Q: The target is a CYTH domain-containing protein from Bacillus: MLKKEKYEIKFFLKLHRVLNEKFELNCEIIEEFDIKLKDVDETYIQFIDTNNRDMYTQGLILRNRIKREENTCELTYKKRYEIVKDDIQGALEKAKEDGFVVDKNEFNVEIDWGLTNKILNIVYKPDKQPQLSGLELPSVETLREMFFNNGPQIFFDSGKEIINHSVVYVPVFSRKFKGTFKNKEINLEIWSMAECKEPIVEISLEKFKSDEKDEANQYYNELKELLSTKVNEGWILKGKFSKTDWVMKKCK

The starting nanobody, numbered sequentially along its chain, is: QVQLVESGGGLVQAGGSLRLSCTASGRTLSDFTMAWFRQAPGKEREFLATVKSIGGKKYYMDSVKGRFTISRDKGKNTVYLQMDSLKPEDTAVYYCTALIFTPEPTDYWGQGTQVTVSS

Modelled complex:
């Protein structure tokens, strides 16, 4: 029995309902969630993968998040498994078949709880992150070395060849705002890329622990109801969406 | 569109102190996250410290933490780097930077001011 999984509730929002013409949060969403505009967290996000998305199509995500004002980065390694009909155990068995040993403290297990689907993530973040040398975002050559040298070998079992053919996808600029829904912290995150006409907007709740699943379900239903009943047909963007998919398909 | 001018560099003996200043023309520095960098001869440019535009939170590289202090004076439109307990290895050109947080960041840099620490 896995007792360390965390649940993260996520919804994508209709950008024209929650952002103004400058792509800033509008007054309605600021008031609804008591958004703290002065506490924005601004980061840059890089993904590496082949031009054919060979890692992504296998559920692998290699992501570097950069805080320029701190001169720091955070490497994240993910393996994603779709949860079919709430069968978390089935997803865990697929992870075990791929060689992930999830009953030890090596990996975190996170469940993304979206509008239409749930994703089980096997997550690794190095305890000691590599040091950045300057203001420029790492090159693809540097990123390949950073990811290869700082992650578990299991993420490279298909060999070094895939990562050696990887490119860096255009950096995402992320603005993350904190707010409140009932007694829980929420995050509003706006992702933009220079080559995209329009950003994407995601609301998420702070993660729920494994023994908080019933509370998470209550918050999921209450937040979904709130977002769905706003005037002009609600704020929820319907459909199956992924921030990583948006980046990998270059806003298409 | 923003010109940054550093001042306050010079020659100082080891153990001494200097206060660097960075002033802007054209724009209010309080609108920017401001940073200090340095570059010694033959070395790569090195991040030292930042002060955020909103909230004023400060970050320092470990090598200067406890010895250097970044601050700003909104009334004078100036950012400072107070450098105490200076060592010969602190000898470098010091740069003031205004950070731009956009999808394609293009930061503003000053021309730099020389600091020389004699042993």
């Amino acid at each position: 029995m896995l007792k360390k999984e965390k649940y993260e509730i996520k919804f994508f929002l209709k950008l024209h309902r929650v952002l103004n013409e400058k792509f800033e949060l509008n007054c309605e969403i600021i008031e609804e969630f008591d958004i703290k505009l002065k506490d924005v967290d601004e980061t840059y996000i890089q993904f590496i993968d082949t031009n054919n998305r060979d890692m992504y199509t296998q559920g692998l995500i290699l992501r570097n998040r950069i805080k320029r004002e701190e001169n720091t980065c955070e490497l994240t390694y993910k393996k994603r498994y779709e949860i079919v009909k709430d069968d978390i155990q089935g997803a865990l068995e697929k992870a075990k078949e791929d060689g992930f040993v999830v009953d030890k403290n090596e990996f975190n297990v996170e469940i993304d709880w979206g509008l239409t689907n749930k994703i089980l993530n096997i997550v690794y973040k190095p305890d000691k992150q590599p040091q950045l040398s300057g203001l420029e975002l790492p090159s693809v050559e540097t990123l390949r070395e950073m990811f290869f040298n700082n992650g578990p070998q299991i993420f490279f079992d298909s060999g070094k060849e895939i990562i050696n053919h990887s490119v860096v996808y255009v950096p995402v600029f992320s603005r993350k705002f904190k707010g409140t829904f009932k007694n829980k912290e929420i995050n509003l995150e706006i992702w933009s890329m220079a080559e995209c006409k329009e950003p994407i907007v995601e609301i998420s709740l702070e993660k729920f622990k494994s023994d908080e699943k019933d509370e998470a379900n209550q918050y999921y239903n209450e937040l979904k109801e709130l977002l769905s009943t706003k005037v002009n047909e609600g704020w929820i963007l319907k459909g199956k969406f992924s921030k990583t998919d948006w980046v990998m398909k270059k806003c298409k | 569109q923003v010109q940054l001018v550093e001042s306050g560099g010079g020659l100082v003996q080891a153990g001494g102190s200097l206060r660097l200043s960075c002033t802007a023309s054209g724009r209010t520095l309080s609108d920017f996250t401001m940073a200090w960098f340095r570059q010694a001869p033959g070395k790569e440019r090195e991040f030292l410290a930042t002060v955020k535009s909103i909230g004023g939170k400060k970050y320092y590289m470990d090598s200067v933490k406890g010895r250097f202090t970044i601050s700003r004076d909104k009334g004078k439109n100036t950012v400072y780097l107070q450098m105490d307990s200076l060592k010969p290895e602190d000898t470098a050109v010091y740069y003031c930077t205004a950070l731009i947080f956009t999808p394609e960041p293009t930061d503003y840099w000053g021309q730099g001011t020389q600091v020389t620490v004699s042993s």

A: All structures and binding outcomes here are computed, not measured.

Q: How should the K52Y candidate rank against the starting design?

A: Far below it in predicted binding. The binder's Lys52, in CDR2, lies against the target's Glu69 and forms a salt bridge with it. With tyrosine, no reliable pose emerges, plausibly because a bulky neutral ring cannot supply that charge pairing.

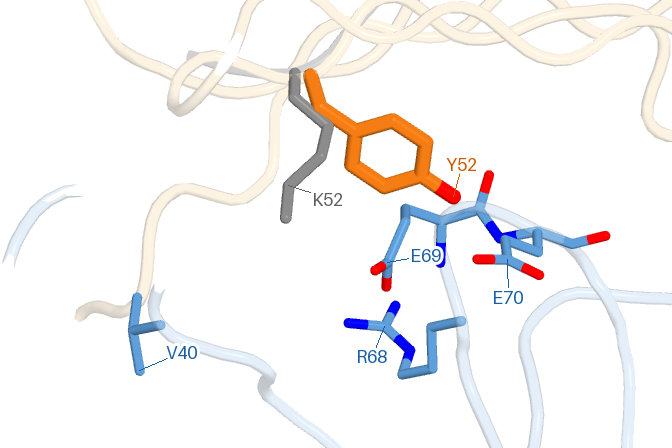
K52Y is overlaid on the earlier pose near target Val40, Arg68, Glu69 and Glu70, with the old side chain gray, the new one orange and the target blue. Each close-up shows one of several predicted models, with close polar atoms joined by dashes; only those that persist from model to model count as bonds in the text.

Q: What would you expect L99I to do to binding strength?

A: Probably strengthen it. Both side chains at this CDR3 position rest on the target's Leu135, while the binder's Phe37 gains contact with target Gly134, and its Phe101 with target Glu69. Isoleucine may keep the hydrophobic pairing while letting other residues settle closer. This candidate becomes the incumbent.

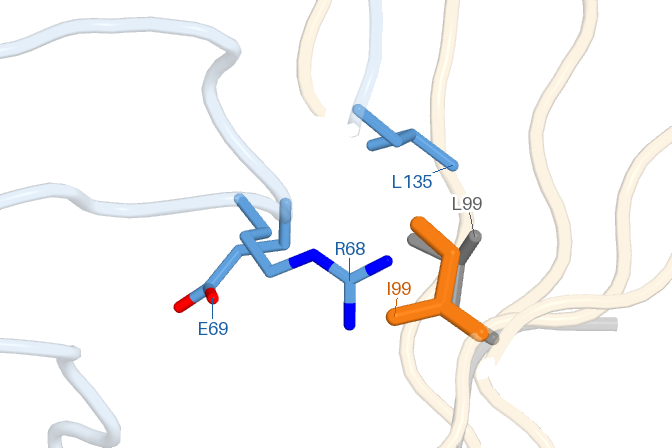
L99I is shown with target Arg68, Glu69 and Leu135.

Q: Would I100Y with T106Y tighten or loosen the grip?

A: Loosen it, by prediction. In CDR3, the backbone of Ile100 hydrogen-bonds to the target's Tyr44 and Arg68, whereas Tyr100 only grazes them. Position 106 hardly reaches Arg68 with either side chain. The binder's Phe101 gains contact with that arginine, but the lost bonds may matter more.

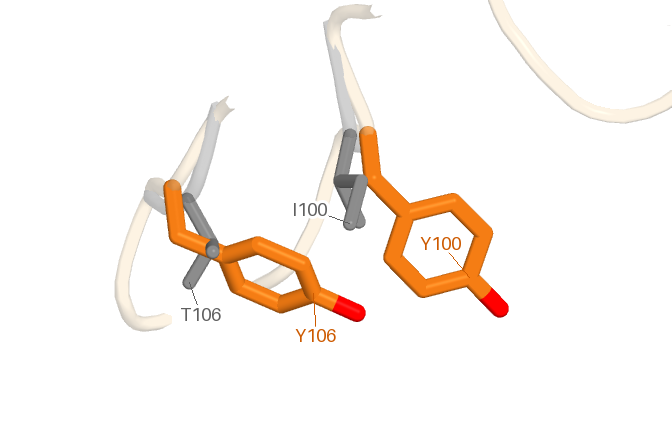
I100Y and T106Y are shown, with no target residue near enough to draw.

Q: Suppose T102H and P103T go into CDR3. What happens to binding?

A: Predicted binding falls sharply. His102 keeps the backbone hydrogen bond to the target's Tyr44, and the binder's Phe101 gains contact with target Arg68. Pro103 sits against target Phe173, Met193 and Ala194, while threonine trades Phe173 for Ser192. Losing proline's rigidity and its fit against an aromatic ring could be costly, though histidine may share the blame.

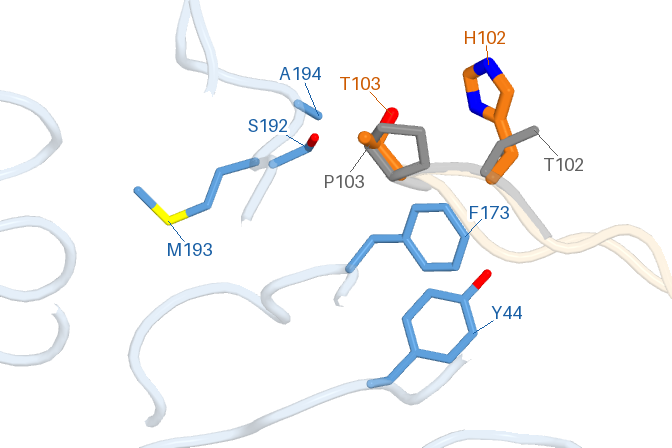
T102H and P103T are shown with target Tyr44, Phe173, Ser192, Met193 and Ala194.

Q: What would you expect from I54S together with Y59F?

A: Expect roughly unchanged binding. In CDR2, Ile54 leans on the target's Lys38, but the shorter serine finds no lasting partner. Tyr59 touches target Glu69 and Glu70, phenylalanine only Glu70. The binder's Ile100 also loses its backbone bond to target Arg68. The contacts don't explain why these losses cost so little, and the incumbent stays.

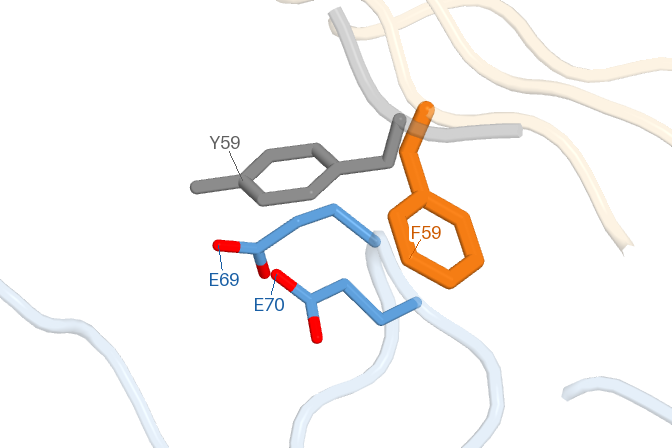
Y59F is shown with target Glu69 and Glu70.

Q: Where should I99L with P103W rank against the incumbent?

A: Far below it, in the predictions, with no dependable pose. Both lie in CDR3. Leucine already sat against the target's Leu135 in the starting design, so suspicion falls mainly on tryptophan, which may be too large for proline's place beside target Phe173, Met193 and Ala194.

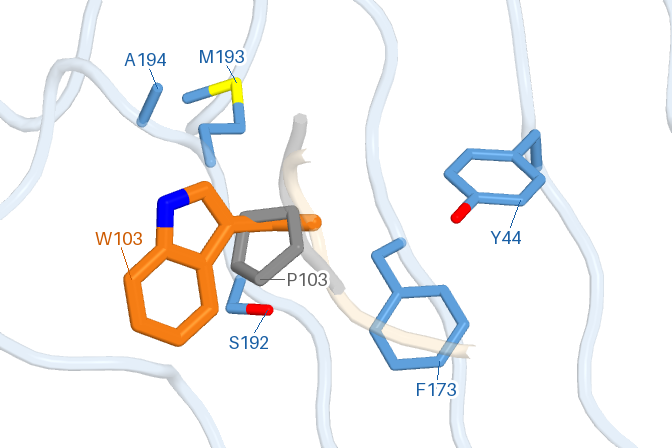
P103W is shown with target Tyr44, Phe173, Ser192, Met193 and Ala194.

Q: What would T102S and D107E do to binding, if anything?

A: Probably weaken it greatly, and the placement becomes uncertain. In CDR3, Thr102 bonds through its backbone to the target's Tyr44, while Asp107 forms a salt bridge with target Arg68 and touches Leu135. Glutamate keeps the charge but may carry it too far out, and serine may relax the loop. Either could be responsible.

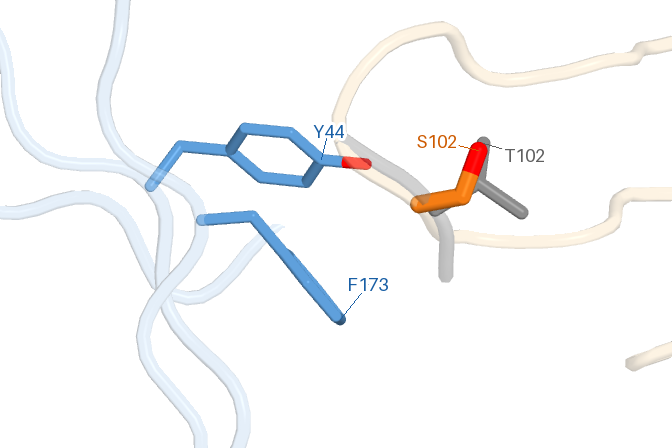
T102S is shown with target Tyr44 and Phe173.

Q: Would Y59V with T97N tighten or loosen the hold?

A: The prediction is a much looser hold, without a trustworthy pose. Valine removes the CDR2 ring lying against the target's Glu69 and Glu70. Asparagine puts a polar amide where CDR3's Thr97 meets target Leu135. Both plausibly spoil packing, but their effects cannot be separated.

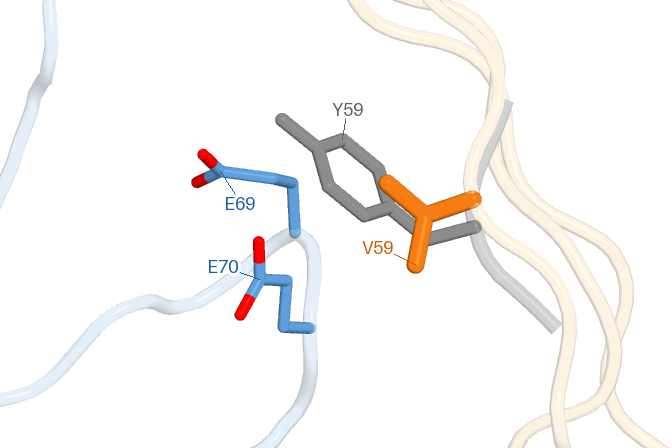
Y59V is shown with target Glu69 and Glu70.

Q: If T50H and K52V are introduced, what happens?

A: Computed binding drops steeply, and no convincing complex forms. In CDR2, Thr50 nestles against the target's Glu69 and hydrogen-bonds to its backbone. Lys52 pairs with Glu69's charge and bonds to the backbone of target Val40. Histidine may crowd this spot, while valine has neither lysine's reach nor its charge.

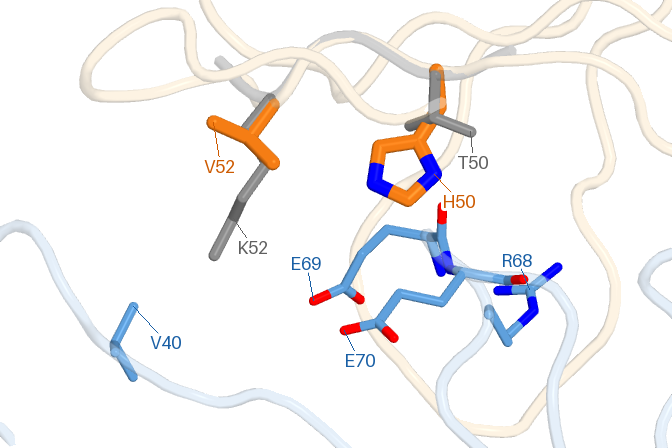
T50H and K52V are overlaid on the earlier pose near target Val40, Arg68, Glu69 and Glu70.

Q: What would you expect if P105G and D107T were applied?

A: Expect much weaker binding, with the pose left in doubt. In CDR3, Pro105 rests on the target's Tyr44 and Leu137, and glycine gives up both that surface and the ring's stiffness. Threonine cannot reproduce Asp107's salt bridge to target Arg68. Either loss could unsettle the loop.

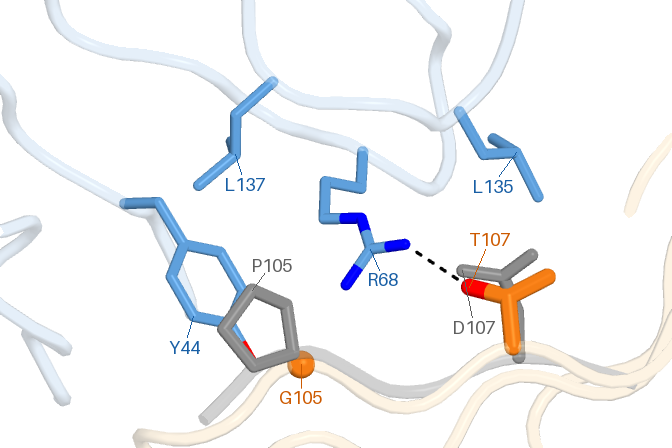
P105G and D107T are shown with target Tyr44, Arg68, Leu135 and Leu137.

Q: How should T33S with I54T rank against the incumbent?

A: Above it in predicted binding. In CDR1, Thr33 scarcely meets the target's Glu69, whereas serine sits against it and forms a hydrogen bond. In CDR2, Thr54 exchanges isoleucine's packing on target Lys38 for a hydrogen bond to its backbone. The binder's Ile99 also gains contact with target Arg68. Well-placed hydroxyls seem to suit this polar surface, and the pair is carried forward.

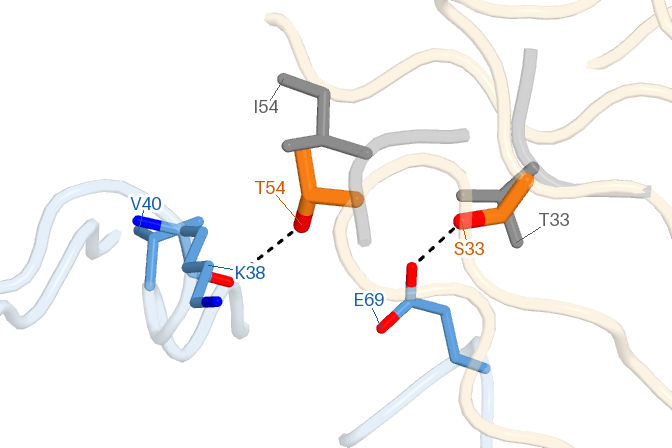
T33S and I54T are shown with target Lys38, Val40 and Glu69.

Q: What would you expect K52H to do to binding strength?

A: Probably weaken it a great deal. The binder adopts a different pose, with His52 against the target's Tyr44 and Phe173, in place of lysine's links to target Val40 and Glu69. Shorter and mostly uncharged, histidine seems unable to anchor CDR2 at the original site.

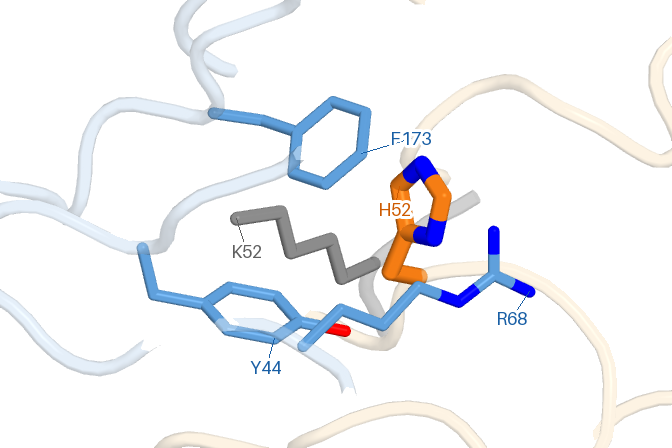
K52H is shown with target Tyr44, Arg68 and Phe173, the old binder being overlaid on the new pose.

Q: Would T97I with D107T tighten or loosen the grip?

A: Loosen it considerably, according to the model. In CDR3, Ile97 still touches the target's Leu135, but Thr107 leaves that leucine and offers target Arg68 a hydrogen bond instead of a salt bridge. Three other binder contacts disappear: Thr54 with target Lys38, Ile100 with Arg68, and Trp109 with Leu135. The missing charge is a plausible cause, although neither replacement appears alone.

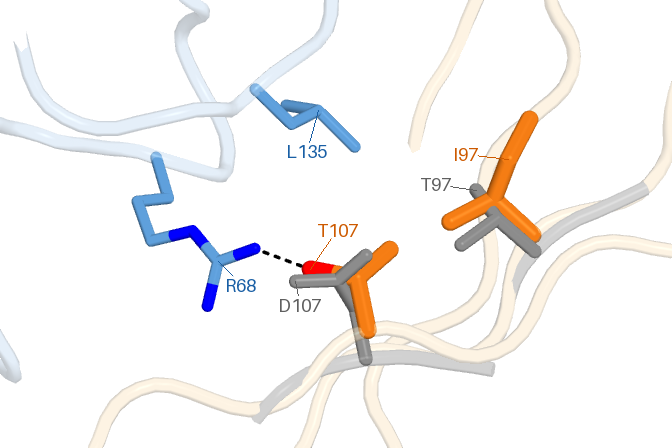
T97I and D107T are shown with target Arg68 and Leu135.

Q: Suppose G55N and I99M go in. What happens to binding?

A: Predicted binding increases. Gly55 in CDR2 has no stable partner, while asparagine touches the target's Lys38 and hydrogen-bonds to its Asp39. In CDR3, the longer, flexible Met99 keeps isoleucine's contacts with target Arg68 and Leu135 and adds Glu69. The binder's Lys52 also gains a salt bridge to target Glu42. Either replacement may contribute, and both enter the incumbent.

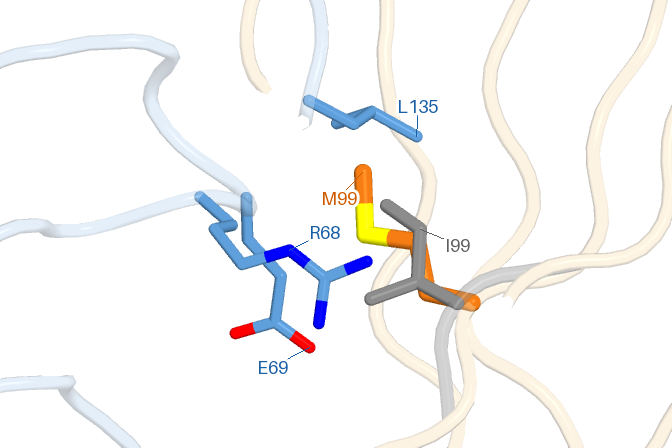
I99M is shown with target Arg68, Glu69 and Leu135.

Q: What would you expect from K52V together with I100D?

A: Expect far weaker binding, and no credible pose. Valine in CDR2 forfeits Lys52's salt bridges to the target's Glu42 and Glu69 and its bond to Val40. Aspartate adds negative charge near this acidic region, and may disturb the CDR3 backbone where Ile100 bonds to target Arg68. Their shares are unknown.

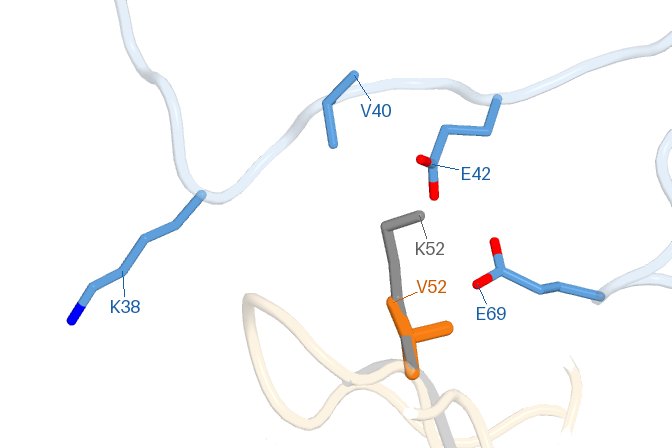
K52V is overlaid on the earlier pose near target Lys38, Val40, Glu42 and Glu69.

Q: How should K52R rank against the incumbent?

A: Below it in predicted binding. Arginine keeps the backbone bond to the target's Val40 and both the packing and salt bridge with Glu69, but loses the bridge to Glu42. Positive charge seems to preserve the pose, while lysine's compact tip may fit better between the two glutamates.

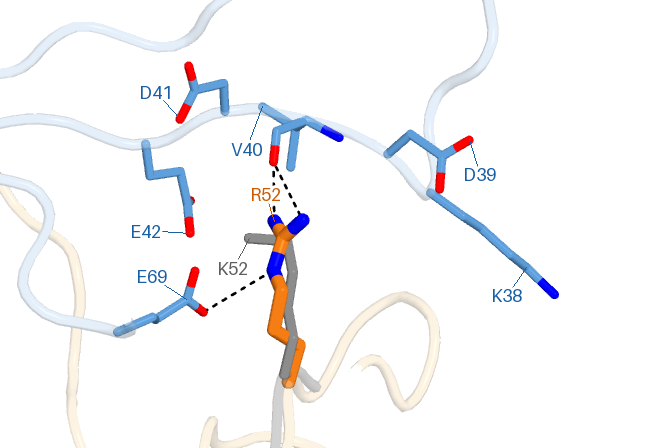
K52R is shown with target Lys38, Asp39, Val40, Asp41, Glu42 and Glu69.

Q: Which design comes out best overall?

A: The one carrying T33S, I54T, G55N and L99M, the last reached by way of isoleucine. It is predicted to bind far better than the starting design, with a confidently modelled interface.

Its sequence is: QVQLVESGGGLVQAGGSLRLSCTASGRTLSDFSMAWFRQAPGKEREFLATVKSTNGKKYYMDSVKGRFTISRDKGKNTVYLQMDSLKPEDTAVYYCTAMIFTPEPTDYWGQGTQVTVSS

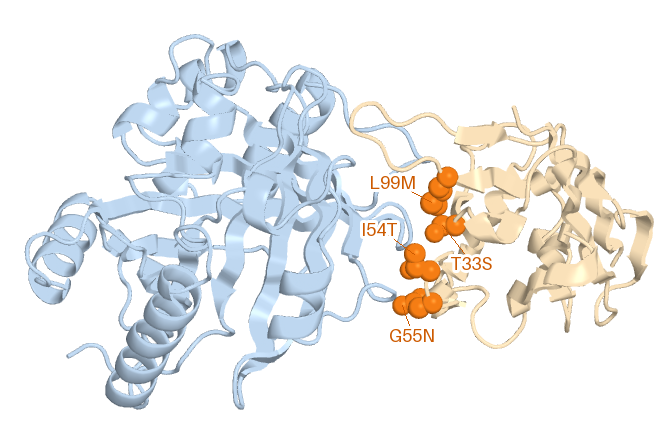
The whole final complex is shown with the target pale blue, the binder pale orange and the side chains that differ from the start as orange spheres.

Q: What does this target want from a binder?

A: The predictions favor lysine at binder position 52, reaching the target's Glu42, Glu69 and Val40 backbone. Around it they favor small polar side chains: Ser33 and Thr50 at target Glu69, Thr54 at Lys38, and Asn55 at Asp39. An aromatic ring at 59 appears useful beside target Glu70.

In CDR3, they favor a hydrophobic residue at 99, with methionine spanning target Arg68, Glu69 and Leu135, and a short acid at 107 facing Arg68. The binder's Phe101, Pro103 and Pro105 cover the patch around target Tyr44 and Phe173, while the backbones of Ile100 and Thr102 supply hydrogen bonds. Framework Phe37 and Trp109 flank target Leu135, though they and Phe101 are never varied.

The predictions argue most directly against replacing Lys52, even with arginine. They also disfavor changing the CDR3 prolines, Ile100 or Asp107, or losing the ring at 59, although that evidence comes from paired replacements.